Target, a nuclear transport factor 2 family protein from Bacteroidota: MNKMKILTIVLLSLLSCKLSAQQQDKELIKQTIEIYFDGWMTGDTSKIGKVMHSTCNLKTIKENEVVVIDRKSYLSRFKLRPKLENSFGRLISINVTGRTASAKCEIEIPERIFTDYFNMMKLNDEWYIVDKISTNILKIK

Starting design, an 89-residue helical minibinder: MDKELAEKLVKYLDEIAEQFGLAEDDKADFERMKEVVAAVGDGDEEKVLEAGEKLLSPSDIEALKEAIEAGEPAAKQFVQSLYIAIFRH

The site on the target combines a hydrophobic patch (Trp40, Phe78, Leu84, Ile109 and Phe114) with many charged residues, including Lys62, Arg77, Lys79, Arg81, Glu111 and Arg112. The binder lays helix 5 across the patch, while helices 1, 2 and 4 reach the charged groups. All structures and changes in binding described here come from prediction, not measurement. Each candidate is built on the best design so far, called the reference, and compared with it.

## Candidate 1: position 88

Problem: What does Arg88→Gln do at the end of the binder's helix 5?

Solution: It is expected to help greatly, and it joins the reference. Arg88 hydrogen-bonds to the backbone of target Trp40 and rests against target Phe78. Gln88 still engages both and adds hydrogen bonds to target Arg81 and the Arg77 backbone, although binder Ser81 loses its bonds to target Arg112. A neutral amide plausibly sits more comfortably among the target's arginines than another positive charge.

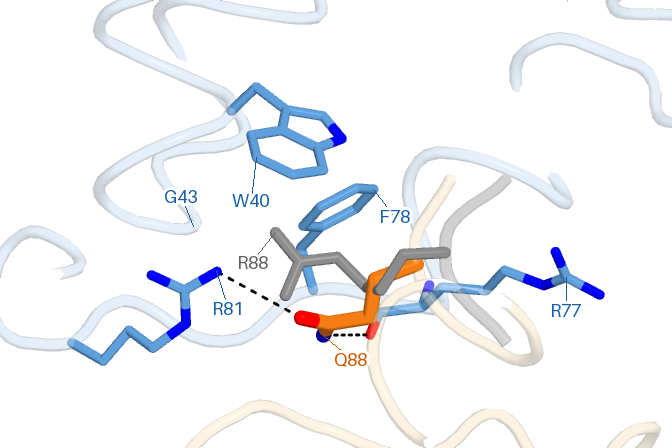
Arg88→Gln, with the old side chain in gray, the new one in orange, and target residues including Trp40, Arg77, Phe78 and Arg81 in blue. The close-ups each come from a single predicted structure, whose polar contacts are dashed; the text follows the consensus of the predictions, so the two can differ.

## Candidate 2: positions 20 and 85

Problem: How does Phe20→Glu/Ala85→Ile, in helices 1 and 5, fare?

Solution: It is far inferior by the score. Glu20 forms a salt bridge with target Arg81 but gives up the ring's contact with target Leu84, and binder Glu18 loses its salt bridge to target Lys79. Ile85 touches target Arg112 and Phe114, as alanine does, and extends to Asn136. Crowding there is possible, though the two effects cannot be separated.

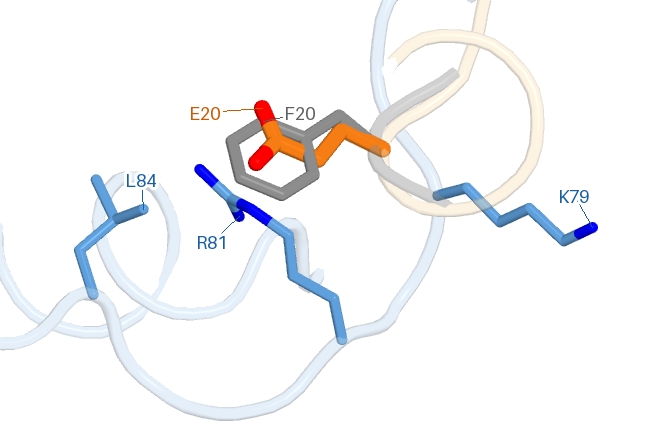
Phe20→Glu beside target Lys79, Arg81 and Leu84.

## Candidate 3: position 26

Problem: What follows from Asp26→Glu in helix 2?

Solution: The substitution is expected to hurt. Both acids form a salt bridge with target Arg77, and glutamate also leans against it. No lost contact explains the result, but the longer, more flexible side chain may cost more to hold in place.

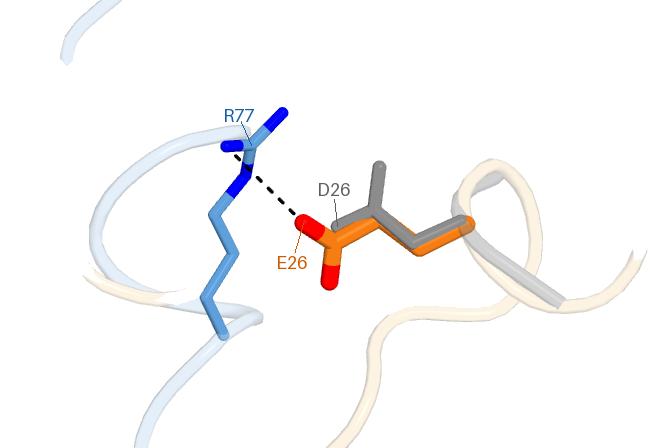
Asp26→Glu beside target Arg77.

## Candidate 4: positions 21 and 85

Problem: What about Gly21→Tyr/Ala85→Gln, in a loop and helix 5?

Solution: By the score, this candidate is inferior. Tyr21 lies against target Lys79, which glycine only grazes, but that lysine loses its salt bridge to binder Glu18 and its backbone hydrogen bond to binder Phe20. Gln85 adds a hydrogen bond to target Arg112 and contact with Asn136. A disturbed loop or extra bulk at 85 could each be responsible.

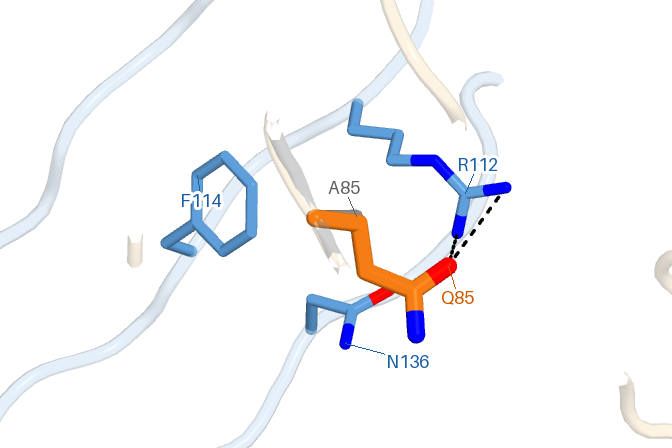
Ala85→Gln with target Arg112, Phe114 and Asn136.

## Candidate 5: positions 20 and 59

Problem: How does Phe20→Lys/Ser59→Gly, in helices 1 and 4, compare?

Solution: It is about level by the score. Lys20 loses contact with target Leu84 and puts a like charge near target Arg81, yet keeps the backbone hydrogen bond to target Lys79. Binder position 59 only brushes target Leu138 either way. The ring at 20 therefore seems dispensable.

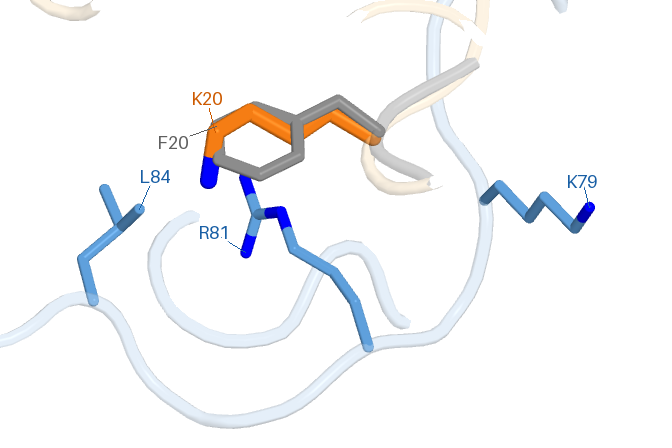
Phe20→Lys with target Lys79, Arg81 and Leu84.

## Candidate 6: positions 53 and 77

Problem: What comes of Glu53→Lys/Gln77→Trp, in a loop and helix 5?

Solution: The pair is expected to hurt. Trp77 stays against target Pro110 but loses glutamine's packing and hydrogen bond with target Glu111. Binder position 53 goes from faint contact with target Glu63 to no lasting contact. Its charge reversal might also matter near such a basic site.

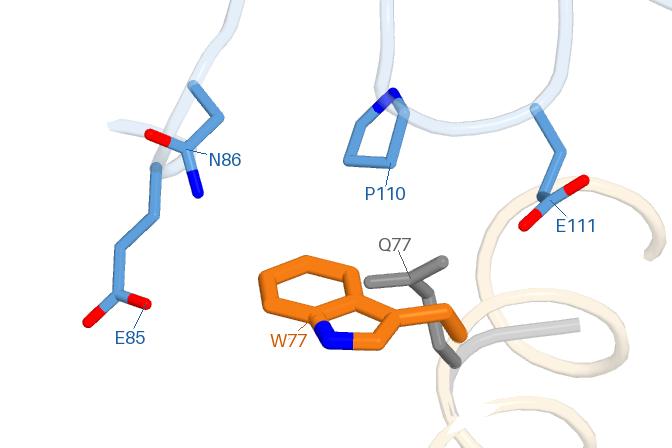
Gln77→Trp near target Pro110 and Glu111.

## Candidate 7: position 89

Problem: What does His89→Gln do at the binder's C-terminus?

Solution: Little change is expected, and the reference keeps histidine. Both residues make backbone hydrogen bonds to target Tyr74 and Lys132. Glutamine trades contacts with target Phe114, Asp116 and Ser134 for hydrogen bonds to Trp40 and Thr60, apparently an even exchange.

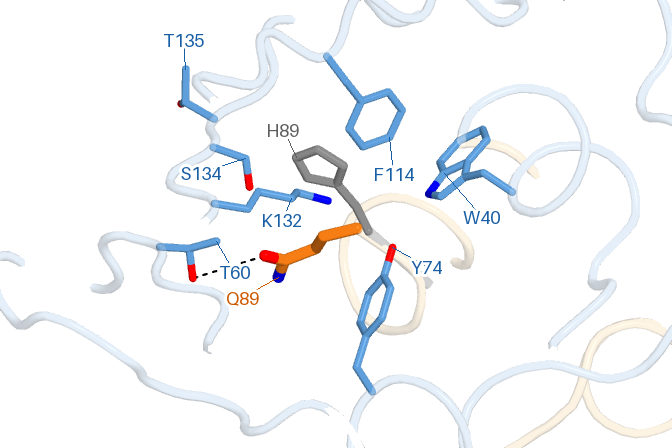
His89→Gln among target Trp40, Thr60, Tyr74, Phe114 and Lys132.

## Candidate 8: positions 23 and 78

Problem: Where does Ala23→Met/Phe78→Trp, in a binder loop and helix 5, land?

Solution: It roughly ties with the reference by the score. Met23 keeps alanine's contact with target Arg77 and adds Ser73. Binder Trp78 stays on target Glu111 but leaves Leu138. Together, the larger side chains offer no evident advantage.

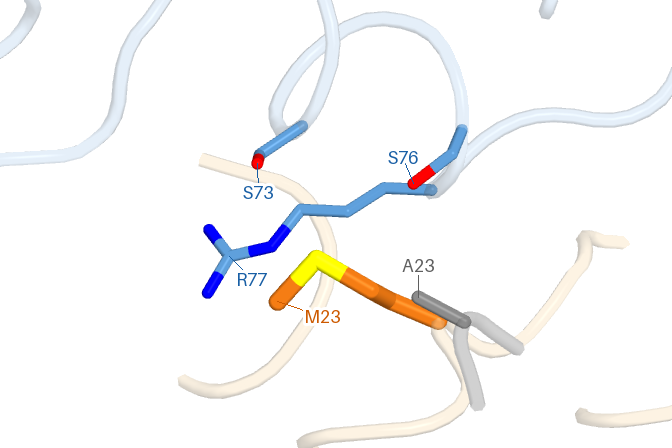
Ala23→Met beside target Ser73, Ser76 and Arg77.

## Candidate 9: positions 54 and 77

Problem: What is the effect of Lys54→Tyr/Gln77→Asp, in a loop and helix 5?

Solution: It is expected neither to help nor to hurt. Like lysine, Tyr54 bonds through its backbone to target Lys62 and touches Glu63. Asp77 gives up glutamine's contacts with target Pro110 and Glu111 and sits near the latter's negative charge. The contacts do not explain why this is tolerated.

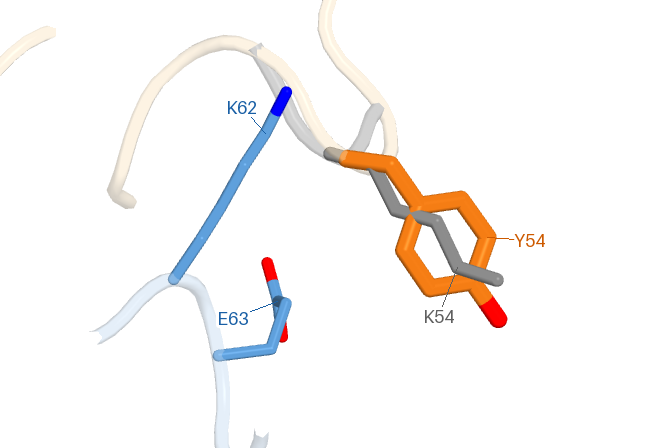
Lys54→Tyr beside target Lys62 and Glu63.

## Candidate 10: positions 16 and 89

Problem: How does Ile16→Leu/His89→Gln, in helix 1 and at the C-terminus, fare?

Solution: The combination is inferior by the score. Gln89 makes backbone hydrogen bonds to target Trp40 and Lys132 but lacks histidine's other contacts. Neither residue at binder position 16 steadily touches the target. Since His89→Gln alone is neutral, Leu16 may act indirectly, through the binder's own packing.

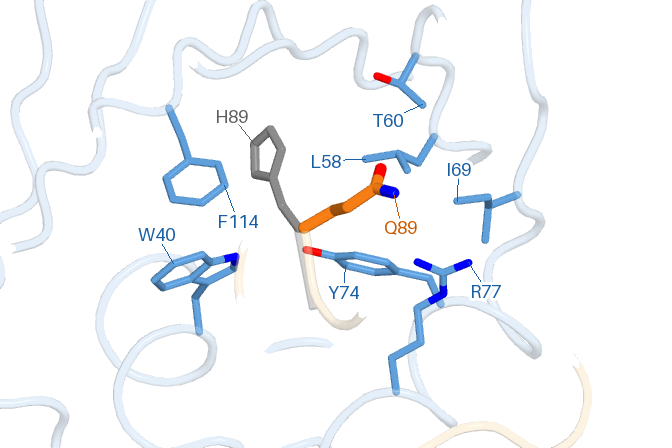
His89→Gln with target Trp40, Thr60, Tyr74 and Phe114.

## Candidate 11: positions 22 and 89

Problem: How does Leu22→Met/His89→Gln, in a loop and at the C-terminus, fare?

Solution: It is superior by the score, and both substitutions carry forward. Gln89 loses histidine's bond to target Asp116 but keeps its other contacts, adding packing against target Thr60 and Thr135 and hydrogen bonds to Asn136. Binder Ser81 regains its bonds to target Arg112. Met22, like leucine, merely skims target Arg77. As Gln89 alone is neutral, methionine may subtly shift the binder so that the amide can pair with the target's strand.

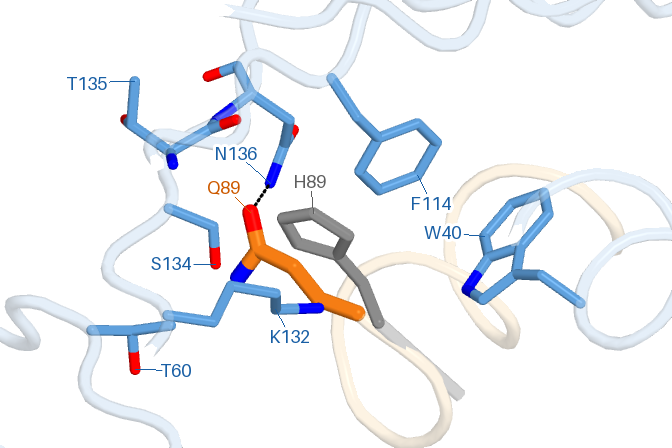
His89→Gln with target Thr60, Phe114, Ser134, Thr135 and Asn136.

## Candidate 12: positions 78 and 89

Problem: What happens with Phe78→Arg/Gln89→Arg, in the binder's helix 5 and C-terminus?

Solution: Together they are expected to hurt. Arg78 gains a salt bridge with target Glu111 but loses Leu138. Arg89 hydrogen-bonds to target Thr60 and Lys132 while shedding glutamine's packing and its bonds to Tyr74 and Asn136. These losses probably outweigh the new ion pair.

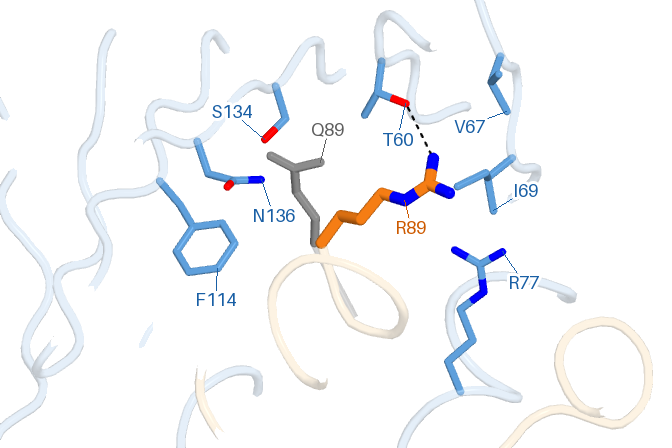
Gln89→Arg among target Thr60, Arg77, Phe114 and Asn136.

## Candidate 13: positions 58 and 88

Problem: What about Pro58→Leu/Gln88→Asn, in helices 4 and 5?

Solution: This candidate is far inferior by the score. Its placement on the target is too uncertain to read contacts from. In the reference, Pro58 has no stable target contact, while Gln88 engages target Trp40, Arg77 and Phe78. Asparagine may be too short, or replacing proline may alter helix 4, but both ideas are conjecture.

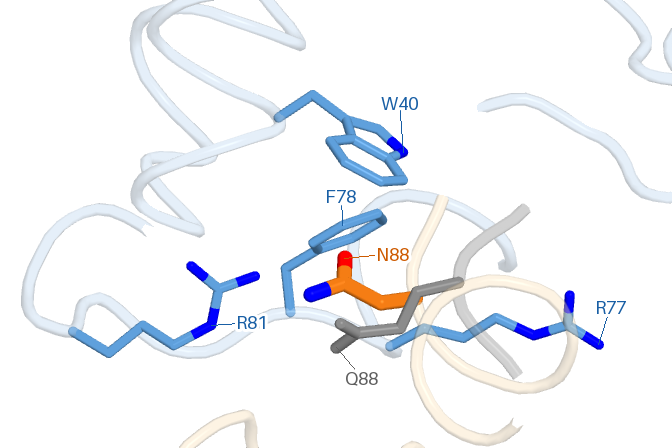
Gln88→Asn, laid onto the reference's pose, with target Trp40, Arg77, Phe78 and Arg81.

## Candidate 14: positions 26 and 84

Problem: How does Asp26→Gln/Ile84→Val, in helices 2 and 5, compare?

Solution: It is expected to hurt. Neutral Gln26 touches target Arg77 but cannot keep the salt bridge. The smaller Val84 retains target Trp40, Ile109 and Phe114 but no longer reaches target Leu84. Either loss could account for the result.

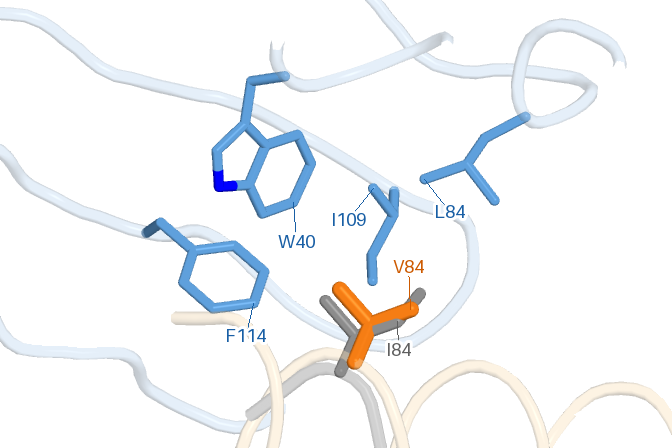
Ile84→Val against target Trp40, Leu84, Ile109 and Phe114.

## Candidate 15: position 85

Problem: What does Ala85→Tyr do in helix 5?

Solution: Tyrosine is inferior by the score. It adds target Asn136 to alanine's contacts with Arg112 and Phe114. However, binder Ser81 loses its hydrogen bonds to target Arg112, and binder Phe78 parts from target Leu138. Bulk here may prop the helix away, which would also fit the candidates carrying Ile85 and Gln85.

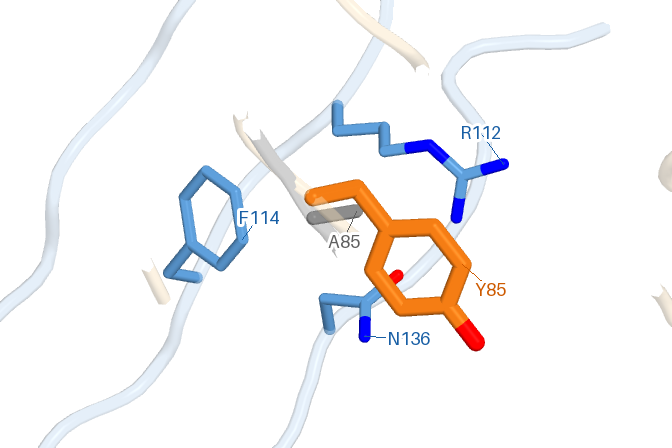
Ala85→Tyr with target Arg112, Phe114 and Asn136.

## Candidate 16: positions 54 and 86

Problem: What comes of Lys54→Gly/Ile86→Asn, in a loop and helix 5?

Solution: The pair is expected to help, and both enter the reference. Gly54 keeps a backbone hydrogen bond to target Glu63, while dropping lysine's packing there and its bond to target Lys62. Asn86 hydrogen-bonds to that same Lys62, whereas isoleucine makes no consistent contact. The new bond and the removal of a nearby positive charge may both contribute.

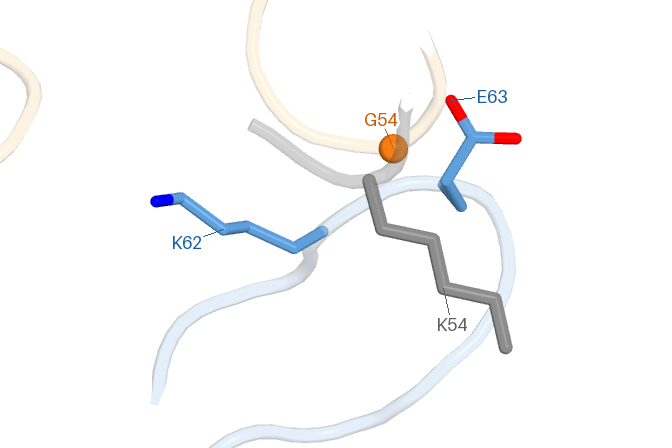
Lys54→Gly beside target Lys62 and Glu63.

## What the predictions favor

The best design overall is candidate 16, which carries Leu22→Met/Lys54→Gly/Ile86→Asn/Arg88→Gln/His89→Gln and is far superior to the start by the score.

Its sequence: MDKELAEKLVKYLDEIAEQFGMAEDDKADFERMKEVVAAVGDGDEEKVLEAGEGLLSPSDIEALKEAIEAGEPAAKQFVQSLYIANFQQ

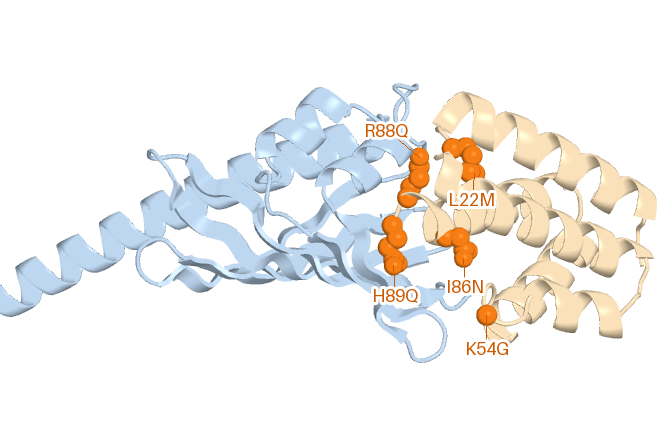
The whole final complex, with the target in pale blue, the binder in pale orange and side chains that differ from the start as orange spheres.

The binder's helix 5 carries much of the modelled interface. The predictions favor neutral, polar glutamine at 88 beside the target's arginines, small alanine at 85 against target Arg112 and Phe114, and probably isoleucine at 84 on the hydrophobic patch. Elsewhere they favor a short acid, Asp26, facing target Arg77. Gln89 with Met22, and Asn86 with Gly54, are supported as pairs.

Binder Glu18 and Asp60 add salt bridges to target Lys79 and Arg112, though neither is varied here. Binder positions 20, 23, 59, 77 and 78 tolerate some changes, at least in the pairings tried.

The predictions argue against bulk at 85, arginine at 88 and a longer side chain at 26. On weaker evidence from paired substitutions, they also discourage shortening 84 or 88 and placing arginine at 89.